# Changing a nanobody against Ribonuclease 3

The target is the DRBM domain of mouse Ribonuclease 3: DPKSQLQQCCLTLRTEGKEPDIPLYKTLQTVGPSHARTYTVAVYFKGERIGCGKGPSIQQAEMGAAMDALEKYNF

Starting nanobody, numbered sequentially along the chain: QWQLVESGGGLVQAGGSLRLSCTASGFPFSIYYMGWYRQTAGNEREWVAFIFDNGITLYADSVKGRFTISRDNAKNTVYLQMNSLKPEDTAVYYCAALGSNEIERSWGQGTPVTVSS

Predicted structure:
Amino acid sequence: DPKSQLQQCCLTLRTEGKEPDIPLYKTLQTVGPSHARTYTVAVYFKGERIGCGKGPSIQQAEMGAAMDALEKYNF
Amino acid sequence: QWQLVESGGGLVQAGGSLRLSCTASGFPFSIYYMGWYRQTAGNEREWVAFIFDNGITLYADSVKGRFTISRDNAKNTVYLQMNSLKPEDTAVYYCAALGSNEIERSWGQGTPVTVSS
């Protein structure tokens, strides 16, 4: 899945034996009524926002953010 | 309320072994990345090991081959098995967690380890 793929890509940039930089997800916004919520999630790498996604659940928004990052961030 | 509690530290002879535990509460442990750090007096915290939510492990060069990180999601616990201990492993060991919605680490209180020669 996109989250696992993004994790693998970020790990390819690590220096073996040094603390790795990893993707971190943050929910930016939750809108809509309780039965029809839309979540906006950003993903960060080395403190930089590298992707953003939306979805009806935090998990789906995270997947969207990971896909966004995989499409546009240079690994 | 999110909490991390380390245990298992103590005094051990060089060449010996210790197993540290860190029990988490107040968050969905199984989706979080977990790690161990250590700190000696006058120095910044040093990364020791990570274990990811998918079970992948990574180690600092100074401990690779001697330390093993593992997790038991049913017990909300992460472990650090420390073998072939050296005096330079003497430090306060800290458990850390990163969540899917967190940018910064959360820390435990630490458990001191002393390795005598």

All structures and binding outcomes here are computed predictions, not measurements.

## Mutant 1

Does changing the binder's Tyr59 to Ser, Ser100 to Tyr, Ile103 to Asp and Arg105 to His compromise binding relative to the starting design?

No, predicted binding matches the start, which remains the running best. Tyr100 takes over from Ile103 against target Lys26 and Tyr44. Ser100's hydrogen bond to target Glu62 and Arg105's salt bridge to target Glu19 disappear, perhaps offset by new packing elsewhere.

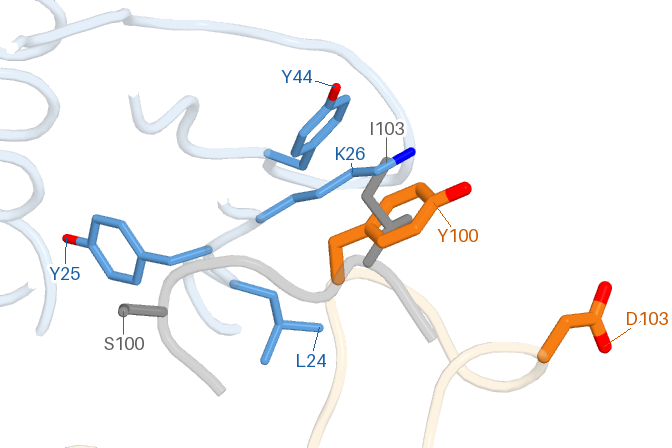
Ser100 to Tyr and Ile103 to Asp near target Lys26 and Tyr44, with old side chains gray, new ones orange and target residues blue. Dashes in these pictures mark polar contacts in a single prediction; the text counts only contacts that most of the models share.

## Mutant 2

Is Thr57 to Val an upgrade over the running best?

No, it is predicted to be a sideways move and is not kept. Valine replaces a hydroxyl with a methyl in CDR2, but neither side chain touches the target consistently.

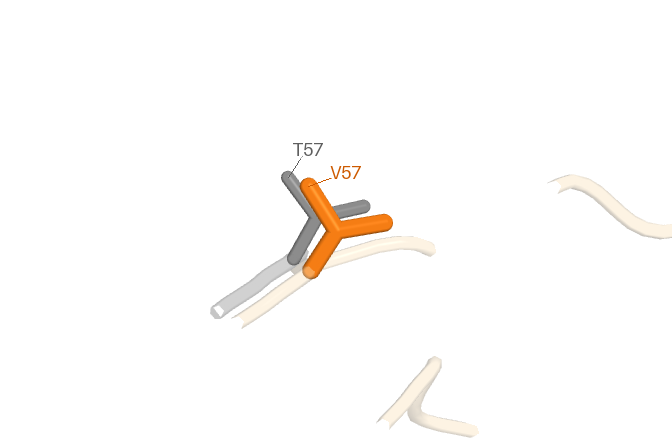
Thr57 to Val, with no target residue close enough to draw.

## Mutant 3

If only mutants that improve binding are worth making, does Phe52 to Tyr qualify?

It doesn't; predicted binding goes down. Phe52 in CDR2 rests against target Gln7, Leu11 and Ile22, whereas the mutant cannot be placed reliably. The added hydroxyl may be hard to accommodate in this version of the interface.

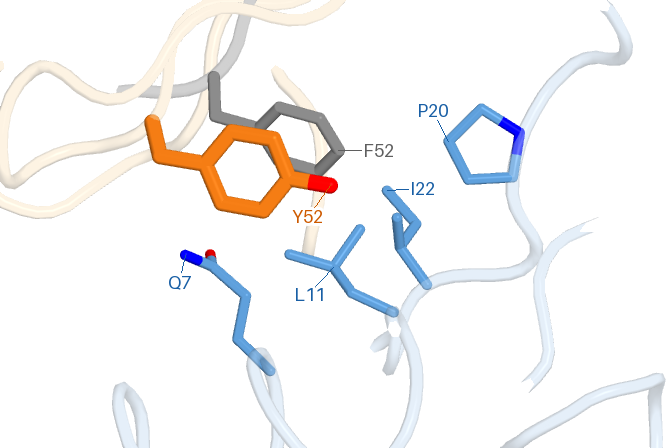
Phe52 to Tyr beside target Gln7, Leu11, Pro20 and Ile22.

## Mutant 4

Does Asp53 to Glu gain or lose affinity compared with the running best?

Neither; predicted affinity is conserved, and Asp53 stays. Both acidic side chains only graze target Gln7, so the extra length appears to reach nothing useful.

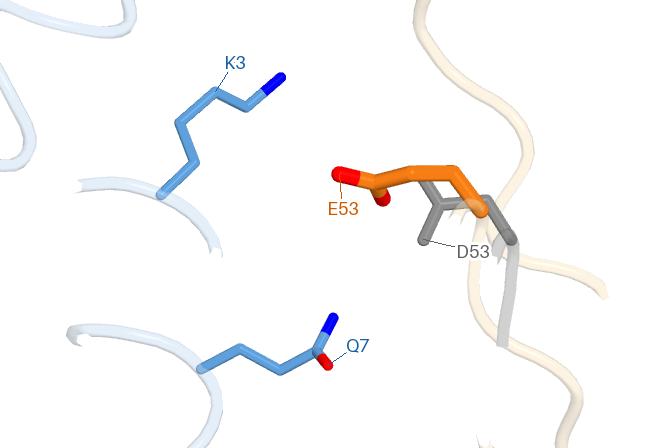
Asp53 to Glu near target Lys3 and Gln7.

## Mutant 5

What happens to binding with Tyr33 to Phe, Phe52 to His, Ile56 to Val and Leu58 to Glu?

It is predicted to fall sharply. Beforehand, Tyr33 and Phe52 both lean on target Ile22, Leu58 lies against target Arg14 and Pro20, and Ile56 skims target Gln7. The mutant has no dependable bound arrangement. More polar residues at 52 and 58 may disturb the packing, but no single change can be blamed.

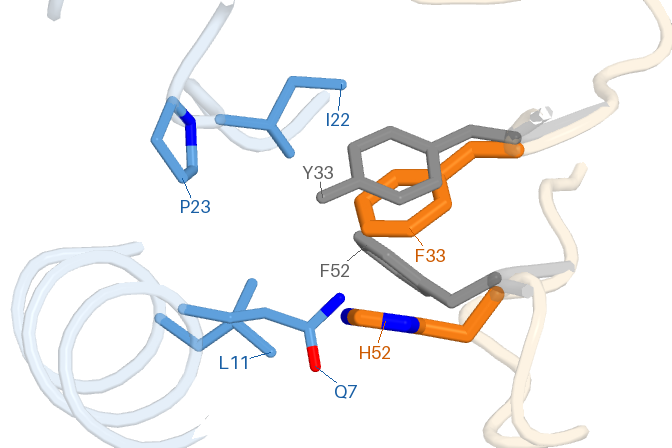
Tyr33 to Phe and Phe52 to His, overlaid on the earlier pose near target Leu11 and Ile22.

## Mutant 6

Do Phe50 to Val, Asn54 to Thr, Tyr59 to Gln and Ile103 to Met compromise binding?

Yes, severely, according to the prediction. In the running best, Phe50 covers target Glu19 and Pro20, Asn54 hydrogen-bonds to target Gln7, and Ile103 meets target Lys26 and Tyr44. The mutant's placement is uncertain. Losing the broad Phe50 ring is one plausible cause among several.

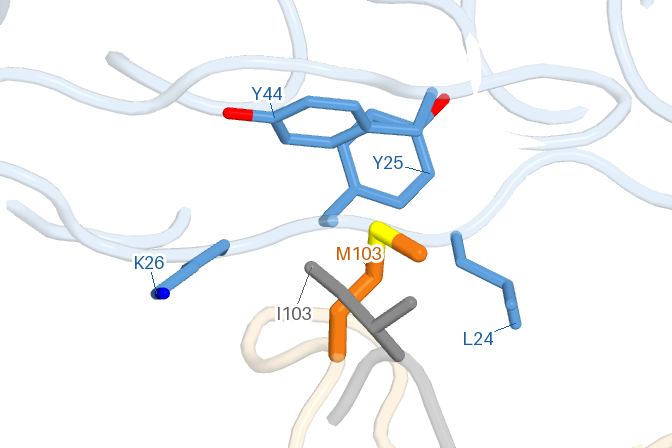
Ile103 to Met near target Lys26 and Tyr44.

## Mutant 7

Is Asn101 to Gln an upgrade for binding?

No, it is a sideways move in the model, so Asn101 remains. The longer amide preserves hydrogen bonding to target Tyr25 and Thr27 and reaches target Glu62 and Ile58. Those gains may be cancelled by losing the bond to Thr27's backbone and binder Asn54's bond to target Gln7.

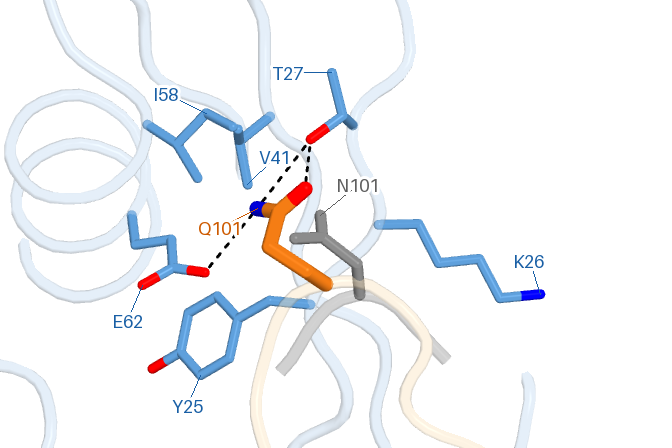
Asn101 to Gln among target Tyr25, Thr27, Ile58 and Glu62.

## Mutant 8

On a budget reserved for better binders, does combining Asp53 to Ser, Ile56 to Thr, Leu98 to Ile and Asn101 to Tyr qualify?

It doesn't; predicted binding is flat. Ile98 touches target Ile22 as leucine does. Tyr101 gives up hydrogen bonds to target Tyr25 and Thr27 to lie against Leu24, Lys26 and Tyr44, while binder Asn54, Ser100 and Glu102 also lose hydrogen bonds. The added packing seems only to compensate.

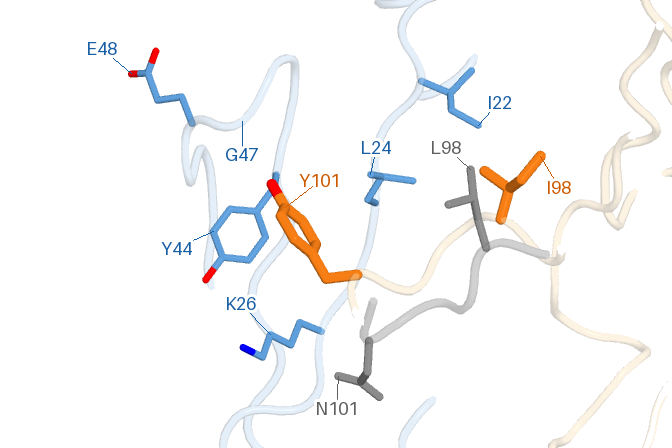
Asn101 to Tyr and Leu98 to Ile near target Ile22, Leu24, Lys26 and Tyr44.

## Mutant 9

Does Tyr33 to Asn gain or lose affinity?

It loses a great deal of predicted affinity and is dropped. Tyr33 in CDR1 sits against target Ile22, and with asparagine no convincing complex emerges. A small amide probably cannot cover that hydrophobic side chain as a ring does.

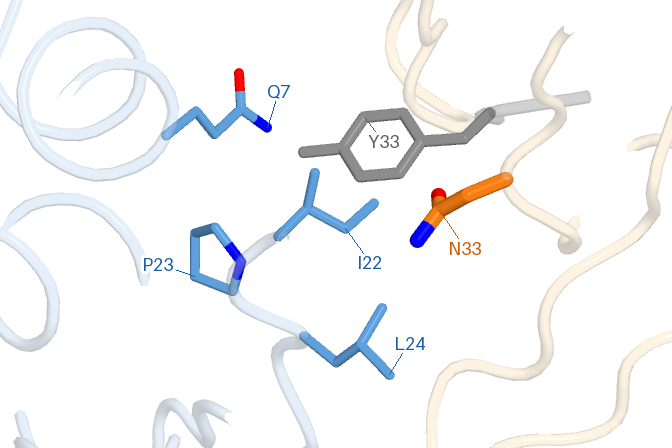
Tyr33 to Asn near target Ile22, Pro23 and Leu24.

## Mutant 10

What happens to binding with Tyr33 to His, Thr57 to Val, Leu58 to Asn and Leu98 to Arg?

It is predicted to rise, making this the running best. Asn58 retains leucine's packing against target Arg14 and Pro20 while adding hydrogen bonds to Arg14 and the backbone of Thr15 and Lys18. Arg98 still touches target Ile22 and adds a salt bridge to Glu19. His33 keeps a ring on target Ile22, and Val57 just brushes target Arg14.

Elsewhere, binder Tyr59 gains a backbone hydrogen bond with target Gly17, while binder Phe52 and Asn54 let go of target Gln7. Polar partners plausibly suit this charged target loop, though the gain belongs to the changes as a group.

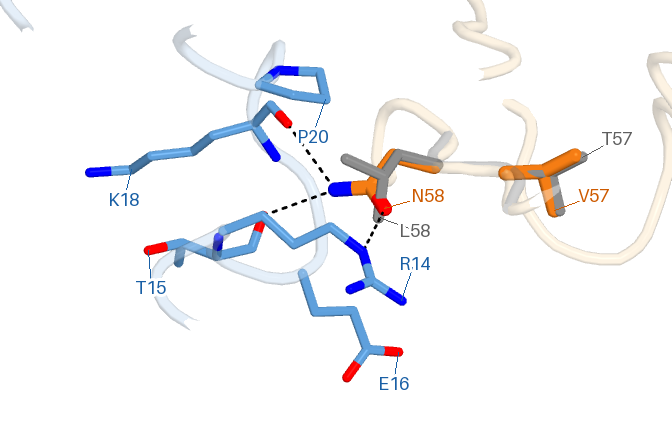
Leu58 to Asn and Thr57 to Val beside target Arg14, Thr15, Lys18 and Pro20.

## Mutant 11

Do Ile56 to Thr, Tyr59 to Trp, Gly99 to Ala and Arg105 to Asn compromise binding relative to the new running best?

Yes, predicted binding suffers badly. The changes put at risk Ile56's packing against target Leu11, Tyr59's backbone bond with target Gly17 and Arg105's salt bridge to target Glu19. Neutral asparagine cannot replace that charge pair, but without a trustworthy modelled complex the cause stays unresolved.

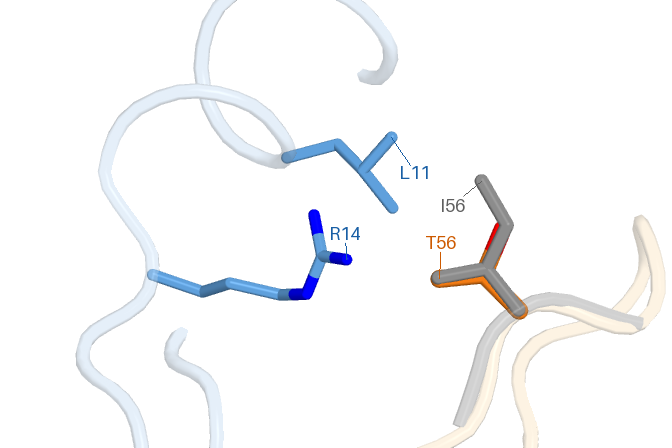
Ile56 to Thr, overlaid on the earlier pose near target Leu11 and Arg14.

## Mutant 12

Is Ser100 to Gln an upgrade over the running best?

No, computed binding is about level, and Ser100 stays. Either residue makes a backbone hydrogen bond with target Tyr25. Glutamine adds a bond to target Gln7, which may do little more than replace bonds to water.

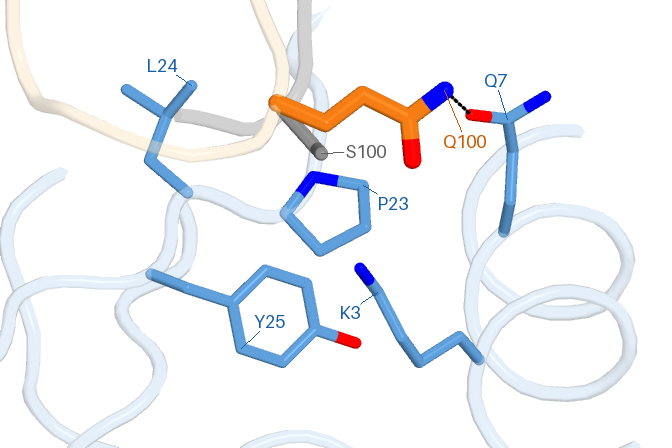
Ser100 to Gln near target Gln7 and Tyr25.

## Mutant 13

If only stronger binding earns a place, does the mutant with Val57 to Thr, Asn58 to Leu, Ser100 to Asp and Asn101 to Thr qualify?

It doesn't; binding is expected to weaken. Leu58 still meets target Arg14 and Pro20, but its side chain cannot hydrogen-bond, and binder Tyr59 loses its bond with target Gly17. These losses may outweigh Asp100's new salt bridge to target Lys3.

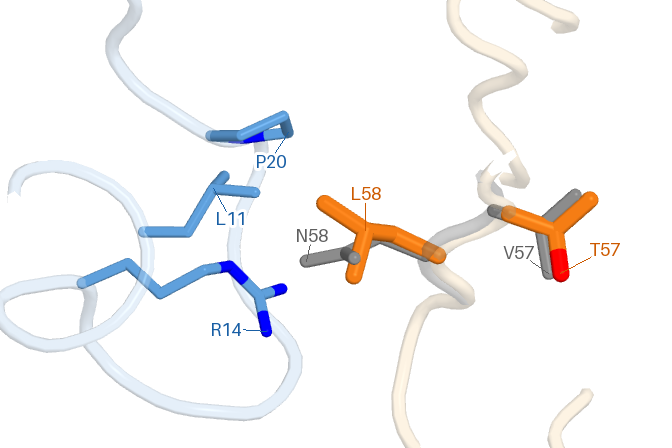
Asn58 to Leu and Val57 to Thr near target Leu11, Arg14 and Pro20.

## Mutant 14

Does Phe52 to Tyr gain or lose affinity when made in the current running best?

It gains predicted affinity and is carried forward. Both rings lie against target Leu11, Arg14 and Pro20, and binder Asn58 loses its hold on Arg14, so the contacts do not explain the gain. The same change is unfavorable in mutant 3, where Phe52 starts against target Gln7, Leu11 and Ile22. The ring's altered surroundings may now leave room for a hydroxyl.

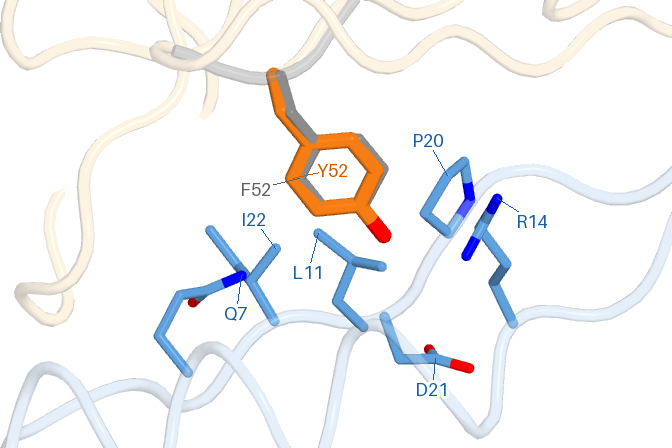
Phe52 to Tyr beside target Leu11, Arg14 and Pro20.

## Mutant 15

What happens to binding with Glu102 to Phe?

It is predicted to drop steeply, so Glu102 stays. This CDR3 glutamate bonds backbone to backbone with target Tyr25 and rests against target Lys26, while the mutant finds no clear docking position. A bulky, uncharged ring may suit that lysine's neighborhood less than an acid does.

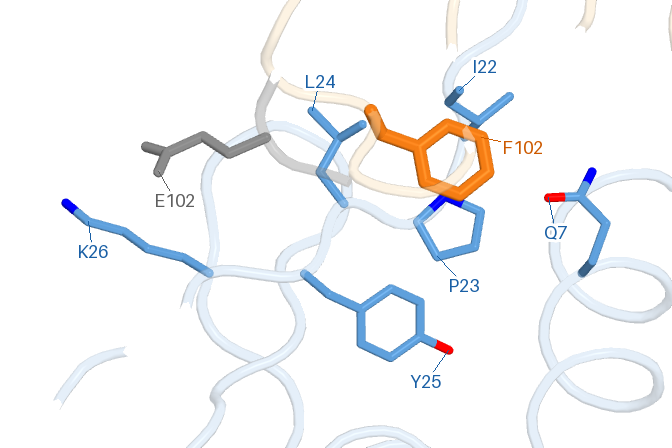
Glu102 to Phe, overlaid on the earlier pose near target Tyr25 and Lys26.

## Mutant 16

Do His33 to Tyr, Tyr52 to Phe, Arg98 to Ile and Ser100 to Asp compromise binding?

Yes, the predicted loss is large. Isoleucine cannot reproduce Arg98's salt bridge to target Glu19, and restoring Phe52 undoes a favorable change. Either could contribute, as could disturbing His33 at target Ile22 or Ser100 at target Tyr25. The modelled complex is too uncertain to show new contacts.

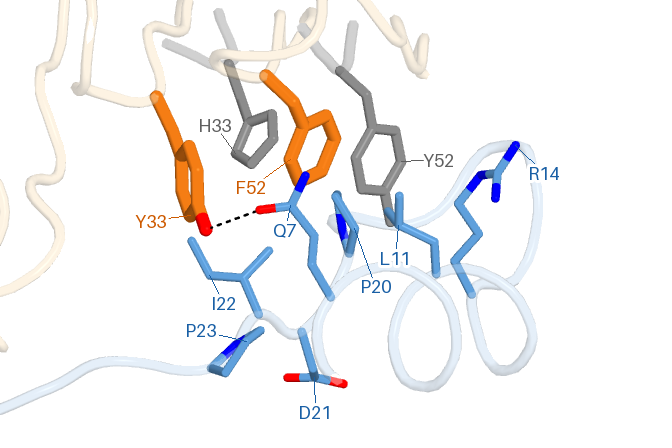
Tyr52 to Phe and His33 to Tyr near target Leu11, Pro20 and Ile22.

## Mutant 17

Is Asn58 to Val an upgrade for binding?

No, it is a predicted downgrade. Valine keeps contact with target Pro20 but forfeits the hydrogen bonds to the backbone of target Thr15 and Lys18. Made alone, this change supports the inference from mutant 13 that position 58 benefits from a polar group as well as packing.

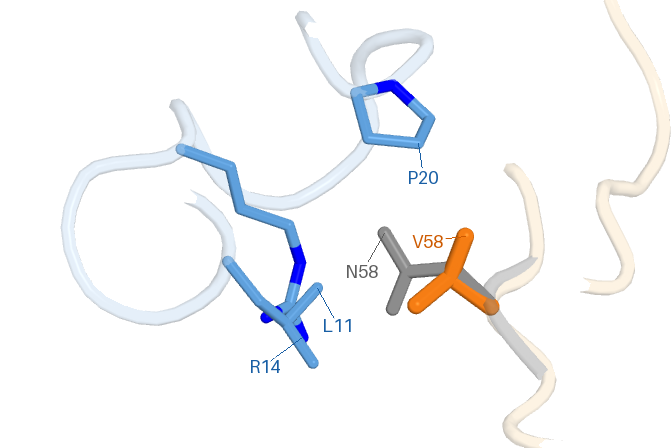
Asn58 to Val near target Leu11, Arg14 and Pro20.

## Mutant 18

With funds only for mutants that bind better, does Gly99 to His qualify?

It qualifies; predicted binding rises greatly, and this becomes the running best. Like glycine, histidine only skims target Ile22 and Leu24. However, binder Ser100 gains a hydrogen bond to the backbone of target Pro23, and binder Asn101 gains one to target Lys3, while binder Glu102 stops packing against target Lys26. Replacing flexible glycine may act indirectly, by favoring a better-fitting CDR3 shape.

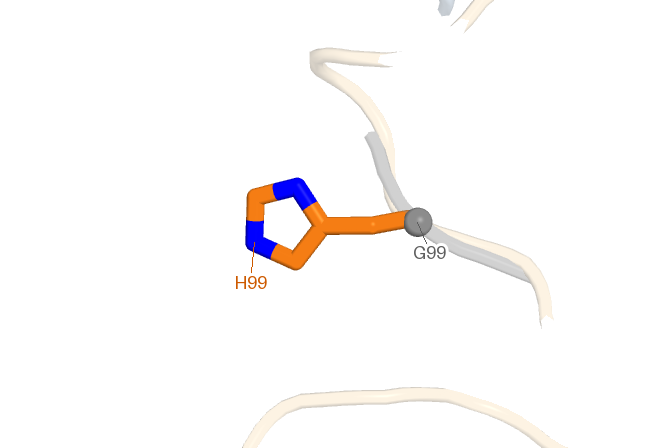
Gly99 to His, with no target residue near enough to draw.

## Mutant 19

Does Asp53 to Arg gain or lose affinity?

It loses heavily in the prediction and is discarded. Asp53 hardly reaches target Gln7, yet the mutant has no well-defined binding position, so direct contacts offer little explanation. Since glutamate is tolerated in mutant 4, reversed charge or greater bulk may be responsible.

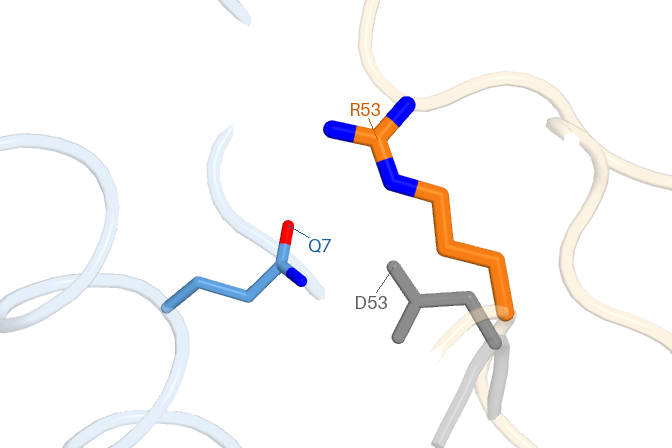
Asp53 to Arg near target Gln7.

## The overall best design

Mutant 18 is the overall best, with a confidently modelled interface and far better predicted binding than the start. It carries Tyr33 to His, Phe52 to Tyr, Thr57 to Val, Leu58 to Asn, Leu98 to Arg and Gly99 to His.

Its sequence is: QWQLVESGGGLVQAGGSLRLSCTASGFPFSIYHMGWYRQTAGNEREWVAFIYDNGIVNYADSVKGRFTISRDNAKNTVYLQMNSLKPEDTAVYYCAARHSNEIERSWGQGTPVTVSS

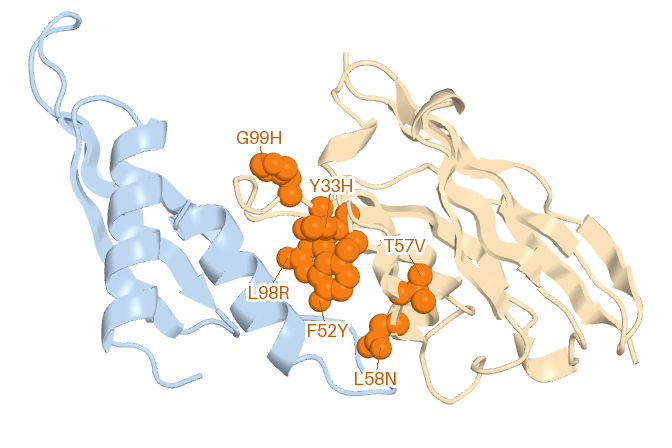
The final complex, with the target pale blue, the binder pale orange and side chains that differ from the start as orange spheres.

## What this target wants

The predictions favor a binder that grips the target loop from Arg14 to Pro23 with both rings and polar groups. Binder Trp47, Phe50 and Tyr52 surround target Pro20, Tyr52 and Ile56 cover target Leu11, and His33 and Arg98 lie against target Ile22. A small amide at binder position 58 bonds to the loop's backbone, as does the backbone of Tyr59. Binder Tyr37 and Arg105 engage target Glu19, and binder Lys64 pairs with target Glu16.

In CDR3, the predictions favor histidine over glycine at 99, with Ser100 bonding to the backbone of target Pro23 and Tyr25, and Asn101 reaching target Lys3.

They disfavor asparagine in place of the binder's ring at 33, a purely hydrophobic replacement for Asn58, phenylalanine at 102 and arginine at 53. Tyrosine at 52 is favored only once the changes at 33, 57, 58 and 98 are present, so it should be chosen together with its surroundings.